User: The target is the Escherichia coli microcompartment shell protein EutS: MDKERIIQEFVPGKQVTLAHLIAHPGEELAKKIGVPDAGAIGIMTLTPGETAMIAGDLALKAADVHIGFLDRFSGALVIYGSVGAVEEALSQTVSGLGRLLNYTLCEMTKS

The starting binder is a nanobody: QVQLQESGGGLVQAGGSLRLSCAASGRIFSNNSNGWYRQAPGKEREFVATINILGIINYADSVKGRFTISRDNAKNTVYLQMNSLKPEDTAVYYCAAEHIYEDSDTNELRYEEYWGQGTQVTVSS

Backbone model:
């Protein structure tokens, strides 16, 4: 079933608005996302929101990571895996969006 | 395998309020996005509101300021508080859940959606 989209969207431009790596997330955060024992969590937000699907696909192909959460309405993507894998997946995904789709990029941040 | 059941619909006069509930049972995914949609007679189904596990909320412009979506994870229930109702809000309201995940065999994204049977909201003038 394919839903028709009837909502006018504001599209300020194609961009990655957040790319952040959380190394060794605390137990409370990991439980809320459903990713216990993750070495790291990666978080991206993107506009337009549908880009989260593209970003999820790029991340899965870039490194050994898993989808923790993906929401095409808000443009949010959460991935998890080892610190190195998450860092590689975020880096490759941001780069790929810039190269393949001409997105405005942001710097990766870490905590 | 996820089952969604709406409740709280009914007949109300313009300016009134209703609170819809959507209870989830069966196989429940903690990483679902949840939403409300509505379909008026003779119209296509339209988006009303969504909420995700990060607490990010989106509303259709036609309901902003009047409707509030919320989620109680302990009860696996999503709510839609509808205030200042108008005759134009008359519709069947559907609860939905969306789960996007990777297929372990193909390493491809999979999309699953689950819908309730709908609850009628009628706003009389």
């Amino acid at each position: 079933m394919d839903k028709e989209r009837i909502i006018q969207e504001f599209v300020p431009g194609k961009q990655v608005t957040l790319a952040h790596l959380i190394a060794h997330p605390g137990e409370e955060l990991a439980k809320k996302i459903g990713v216990p024992d993750a070495g790291a969590i990666g978080i991206m937000t993107l506009t337009p929101g549908e880009t989260a699907m593209i970003a999820g696909d790029l991340a899965l192909k870039a490194a050994d990571v898993h989808i923790g959460f993906l929401d095409r309405f808000s443009g949010a993507l959460v991935i998890y895996g080892s610190v190195g894998a998450v860092e590689e997946a975020l880096s490759q995904t941001v780069s790929g969006l810039g190269r393949l789709l001409n997105y405005t990029l942001c710097e990766m941040t870490k905590s | 395998q996820v089952q969604l059941q709406e409740s709280g619909g009914g007949l109300v006069q313009a300016g009134g309020s209703l609170r819809l509930s959507c209870a989830a049972s069966g196989r429940i995914f903690s990483n679902n996005s949840n939403g409300w949609y509505r379909q008026a007679p003779g119209k296509e189904r339209e988006f009303v509101a969504t909420i995700n596990i990060l607490g990010i909320i989106n509303y259709a412009d036609s309901v902003k300021g009047r409707f509030t979506i919320s989620r109680d994870n302990a009860k696996n229930t999503v709510y839609l508080q509808m205030n200042s109702l108008k005759p134009e809000d008359t519709a069947v309201y559907y609860c939905a859940a969306e789960h996007i995940y990777e297929d372990s065999d193909t390493n491809e994204l999979r999309y699953e959606e689950y819908w309730g049977q709908g609850t009628q909201v009628t706003v009389s003038s």

Where do they meet?

Model: All structures and outcomes here are computed, not measured. Numbering runs sequentially along each chain, not by an antibody scheme. The site centres on the target's H66–D71 strand and R72–S74 loop. CDR1 and CDR2 lie near target F69 and D71, framework aromatics meet target F73, and CDR3 reaches the target helix bearing M53 and L60.

User: Binder E102 touches target L60 and hydrogen-bonds to H66 and the I67 backbone. How does E102N rank against the starting parent?

Model: Level in predicted binding, so the parent stays. Asparagine loses the H66 bond but keeps the backbone one, suggesting that the charge is dispensable.

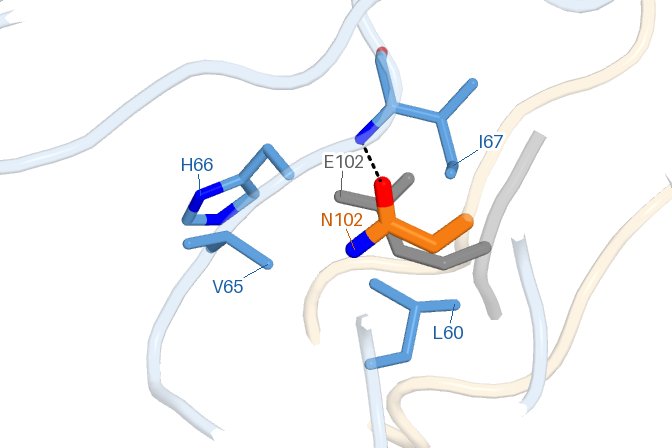
E102N beside target L60, H66 and I67, with the old side chain gray, the new one orange and target residues blue. The close-ups each come from a single predicted structure, whose polar contacts are dashed; the text counts only contacts that most of the models share.

User: Binder N31 hydrogen-bonds to the target's G68 backbone, while binder E98 pairs with target R72 near the like-charged D71. Is N31R+E98D affinity-enhancing, affinity-reducing or neutral?

Model: Slightly affinity-reducing, as modelled, and not kept. R31 bonds to the target's G34 backbone instead, while D98 keeps the salt bridge and touches target F73. These contacts don't clearly explain the dip.

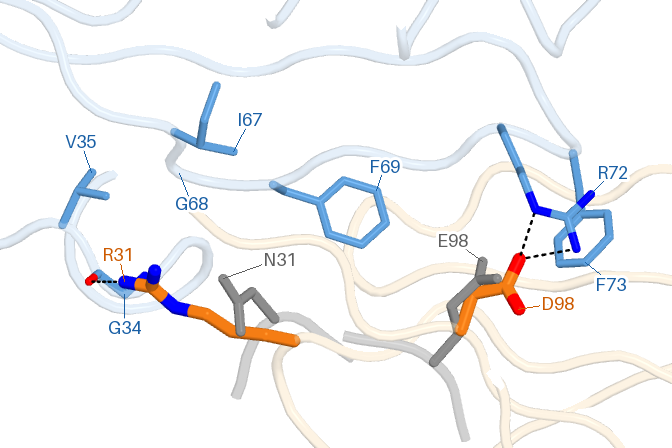
N31R+E98D with target G34, G68, R72 and F73.

User: Binder N58 grazes target F73 and S74, and binder Y111 hydrogen-bonds to target R72. Would N58V+Y111V bind any differently?

Model: Yes, far more strongly in the prediction, and it becomes the parent. V58 rests against target F73 and S74. V111 only skims target M53 and R72, and binder E113 now pairs with that arginine. Better nonpolar cover or the new salt bridge could be responsible.

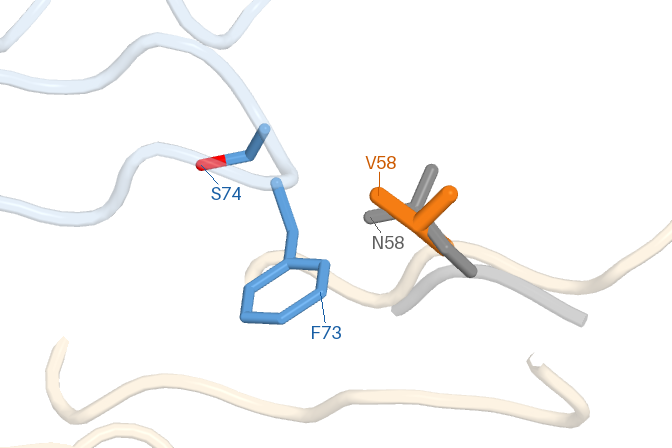
N58V with target F73 and S74.

User: Binder N52 touches target F69 and hydrogen-bonds to D71 and S74. Binder L109 nestles between the target's M53–L60 helix and I67 and L70. Where does N52K+L109F rank?

Model: Far below the parent in predicted binding, so it is dropped. No reliable pose emerges. Either larger side chain might disrupt a close fit.

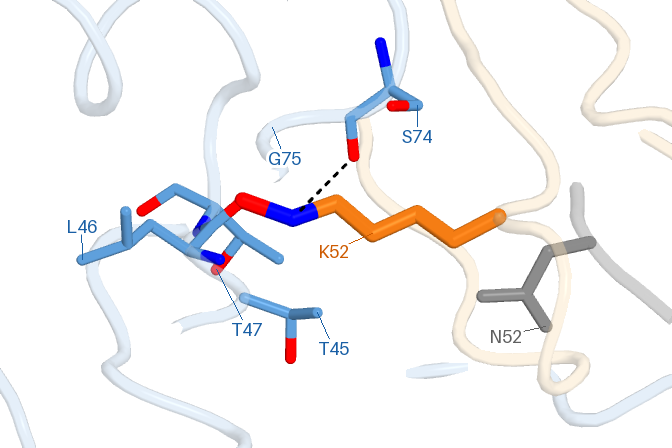
N52K near target T45, T47 and S74, with the old binder overlaid on the new pose.

User: Binder N31 meets target F69 as well as the G68 backbone. How would you classify N31R alone?

Model: Neutral for predicted affinity, and the parent stays. Arginine again bonds to the target's G34 backbone, perhaps an even trade.

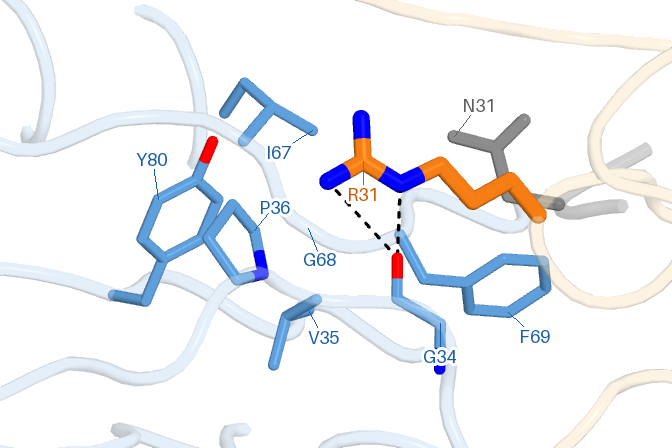
N31R with target G34, G68 and F69.

User: In CDR2, N52 bonds to target D71 and S74, I53 touches target F69, and L54 brushes target I33, A76 and V78. Would N52Y+I53V+L54F change binding?

Model: Yes, it is predicted to bind far more weakly and is discarded. Its placement is too uncertain to give contacts, though tyrosine may not fit asparagine's polar niche.

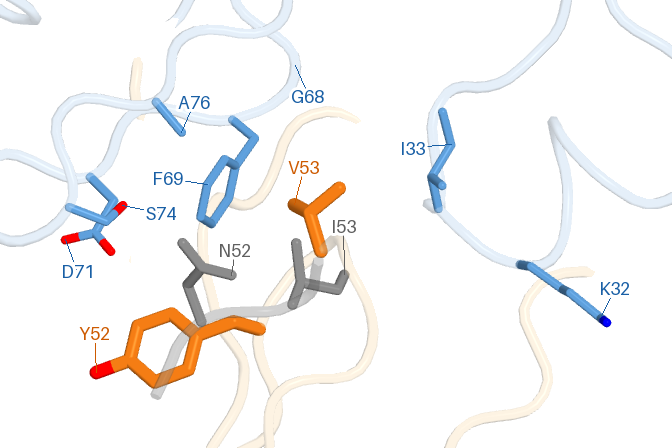
N52Y+I53V with target F69, D71 and S74.

User: Binder S33 hydrogen-bonds to target D71, E98 pairs with target R72, and L109 lies between the target's helix and strand. How does S33Y+E98Y+L109W rank?

Model: Far below the parent, which stays. The prediction yields no trustworthy pose, and three bulky aromatics plausibly crowd the interface.

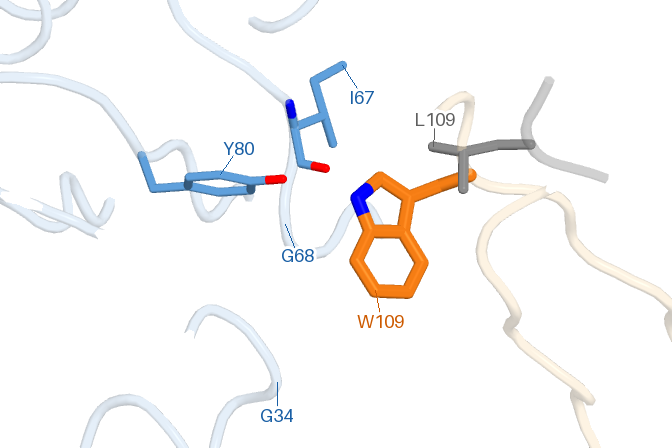
L109W near target G34, I67, G68 and Y80, with the old binder overlaid on the new pose.

User: Classify S33T, at the CDR1 serine that bonds to target D71.

Model: Affinity-enhancing by prediction, making it the new parent. Threonine trades that hydrogen bond for packing against target D71 and F73. Its extra methyl probably fills a little space beside the ring.

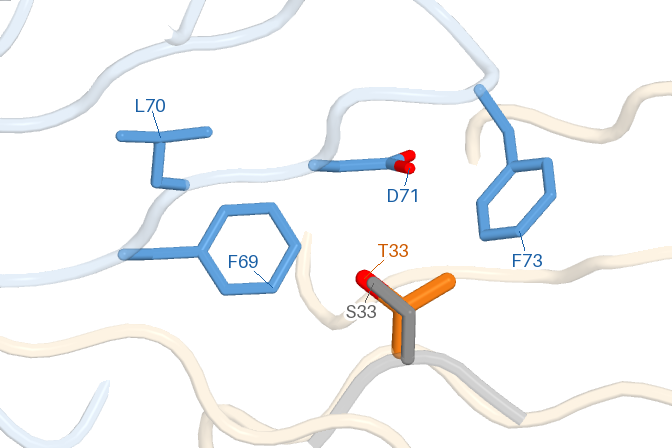
S33T with target D71 and F73.

User: Binder V58 touches target S74, and binder I100 contacts target M53, L70 and R72. Would V58N+I100V bind differently?

Model: Yes, far more weakly as computed, so the parent stands. N58 hardly reaches the target, V100 retains only target L70, and binder F47 loses target F73. Reduced nonpolar packing is the likely cost, though neither edit is isolated.

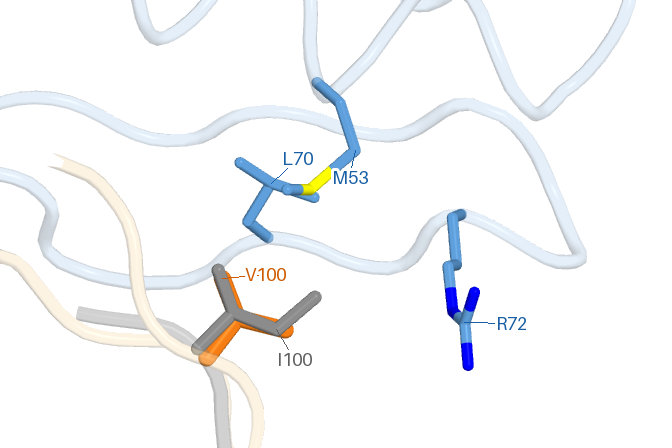
I100V with target M53, L70 and R72.

User: Binder N31 contacts target G68 and F69, binder N32 grazes that F69, and L109 sits against the target's helix and strand. Where does N31L+N32L+L109W fall?

Model: Far below the parent in modelled binding, and it is dropped. Both new leucines make scant contact. W109 hydrogen-bonds to target D57 but loses M53, and binder E102 loses its bonds to target H66 and I67. Tryptophan may be displacing the neighbouring stretch of CDR3.

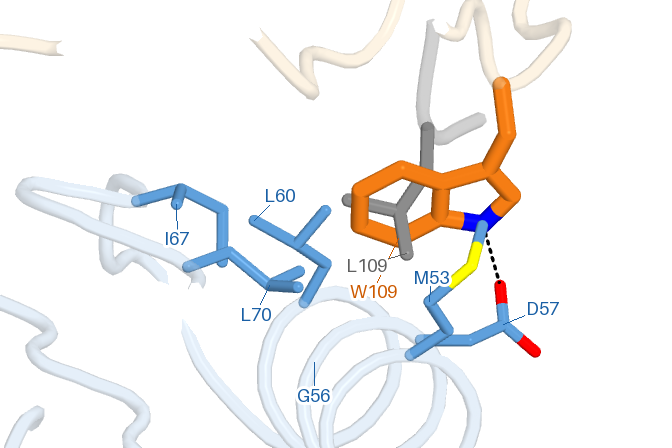
L109W with target M53, D57, L60, I67 and L70.

User: Binder N52 bonds to target D71 and S74, I53 touches target I33 and F69, and L54 skims target I33 and V78. How would you classify N52Q+I53Y+L54I?

Model: Strongly affinity-reducing in the prediction, so it is not kept. Y53 bonds to the target's I33 and G68 backbone, and I54 gains packing, but Q52 loses the bond to target S74. Binder T33 and F47 also leave target F73. The new contacts may come at the expense of a better seating.

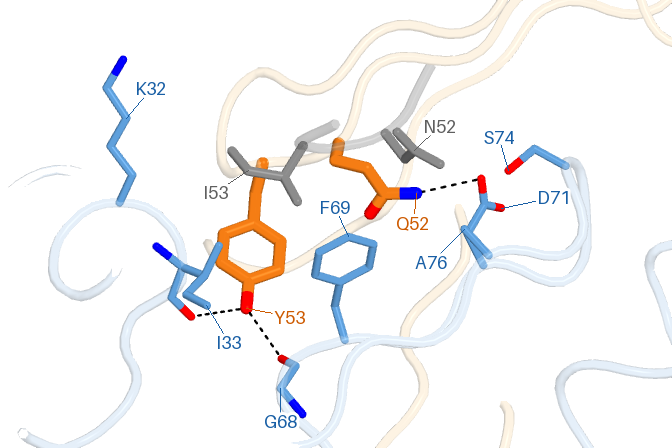
N52Q+I53Y with target I33, G68, F69, D71 and S74.

User: Binder N31 still bonds to the target's G68 backbone and touches F69. Would N31M make a difference?

Model: Essentially none to predicted binding, and the parent stays. Methionine finds no lasting contact, which suggests that asparagine's bond contributes little.

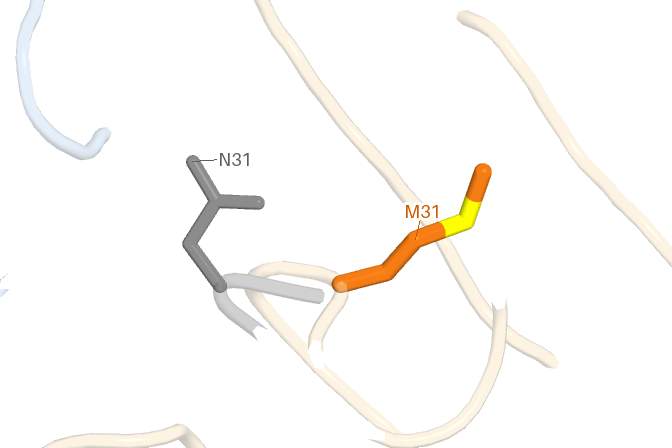
N31M with the old binder overlaid on the new pose and no target residue near enough to draw.

User: Binder E102 touches target L60 and bonds to H66 and the I67 backbone, while binder E112 has no stable contact. How does E102D+E112N rank?

Model: Slightly above the parent in predicted binding, so both edits carry forward. D102 keeps the same partners, and N112 remains unengaged. The contacts leave the small gain unexplained.

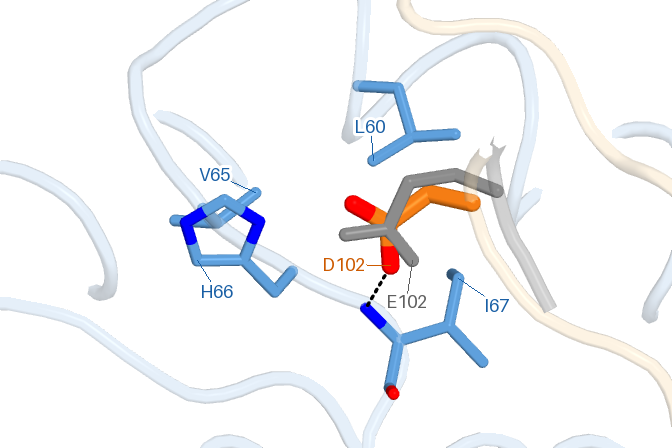
E102D with target L60, H66 and I67.

User: Binder D102 holds those partners, N107 bonds to the target's L60 backbone, and R110 makes no persistent contact. Classify D102T+N107R+R110V.

Model: Neutral, as modelled, leaving the parent in place. T102 keeps the hydrogen bonds, and V110 stays uninvolved. R107 adds bonds to the target's A63 and V65 backbone and a salt bridge with D64. Losses elsewhere, including binder I100 against target M53, may offset these.

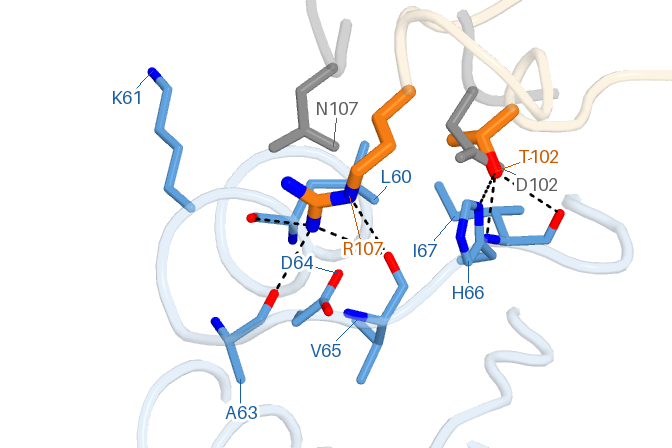
D102T+N107R with target L60 and A63 through I67.

User: Binder I53 touches target F69 and bonds through its backbone to target K32. Binder G55 has no steady partner, and N107 bonds to target L60. Would I53P+G55D+N107R bind differently?

Model: Yes, more strongly by prediction, and it becomes the parent. P53 lies against target I33 and F69, D55 pairs with target K32, and R107 again engages target D64 and the nearby backbone. Proline may stiffen CDR2 while the charges complement the target, but their shares are unresolved.

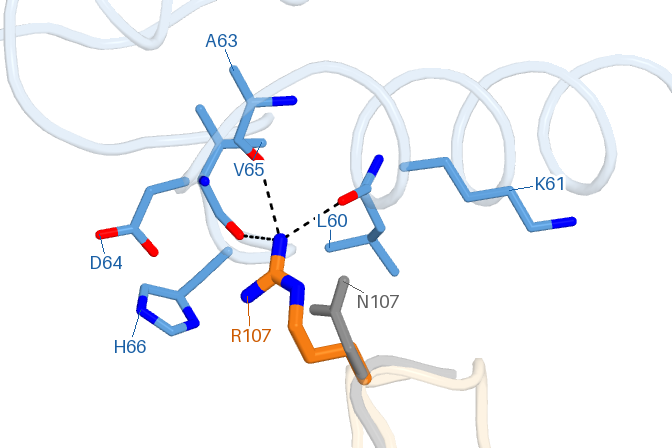
N107R with target L60, A63, D64 and V65.

User: Binder N31 bonds to the target's G68 backbone, and D55 pairs with target K32. Where does N31K+D55G rank?

Model: Level in predicted binding, so the parent stays. Binder K31 touches target G34, and glycine gives up the salt bridge. That bridge seems dispensable, unless the lysine compensates.

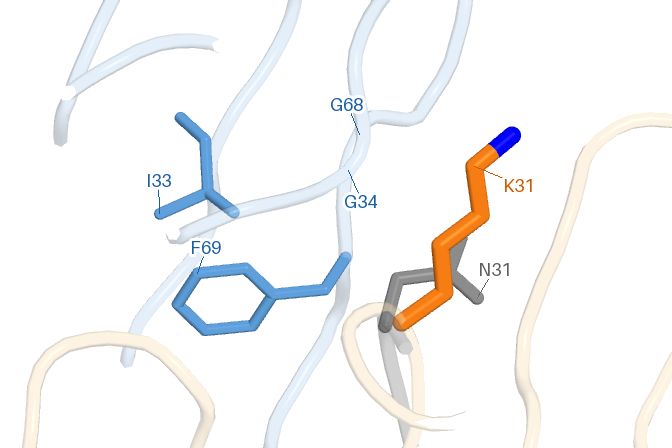
N31K with target I33, G34, G68 and F69.

User: Which design is best overall?

Model: The one carrying S33T+I53P+G55D+N58V+E102D+N107R+Y111V+E112N. It has a confidently modelled interface and is predicted to bind far better than the start.

Its sequence is: QVQLQESGGGLVQAGGSLRLSCAASGRIFSNNTNGWYRQAPGKEREFVATINPLDIIVYADSVKGRFTISRDNAKNTVYLQMNSLKPEDTAVYYCAAEHIYDDSDTRELRVNEYWGQGTQVTVSS

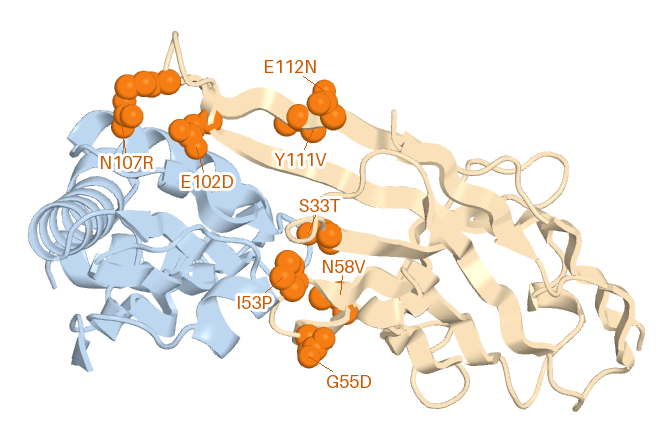
The whole final complex, target pale blue and binder pale orange, with side chains that differ from the start as orange spheres.

User: What does this target want from a binder?

Model: The predictions favor close packing around target F73, supplied by binder T33, Y37, F47, T50 and V58. They also favor aliphatic I100 and L109 against target M53 and L70, and nonpolar P53 and L54 against target I33 and F69.

Around these patches, the favored design has a small amide at binder 52 for target D71 and S74, acids at 98 and 113 for target R72, a short hydrogen-bonding side chain at 102 for target H66 and I67, and arginine at 107 for target D64. Binder position 31 tolerates both arginine and methionine.

The predictions disfavor enlarging binder N52, placing aromatics at 109, or thinning the packing at 58 and 100, although each warning rests on variants with several edits.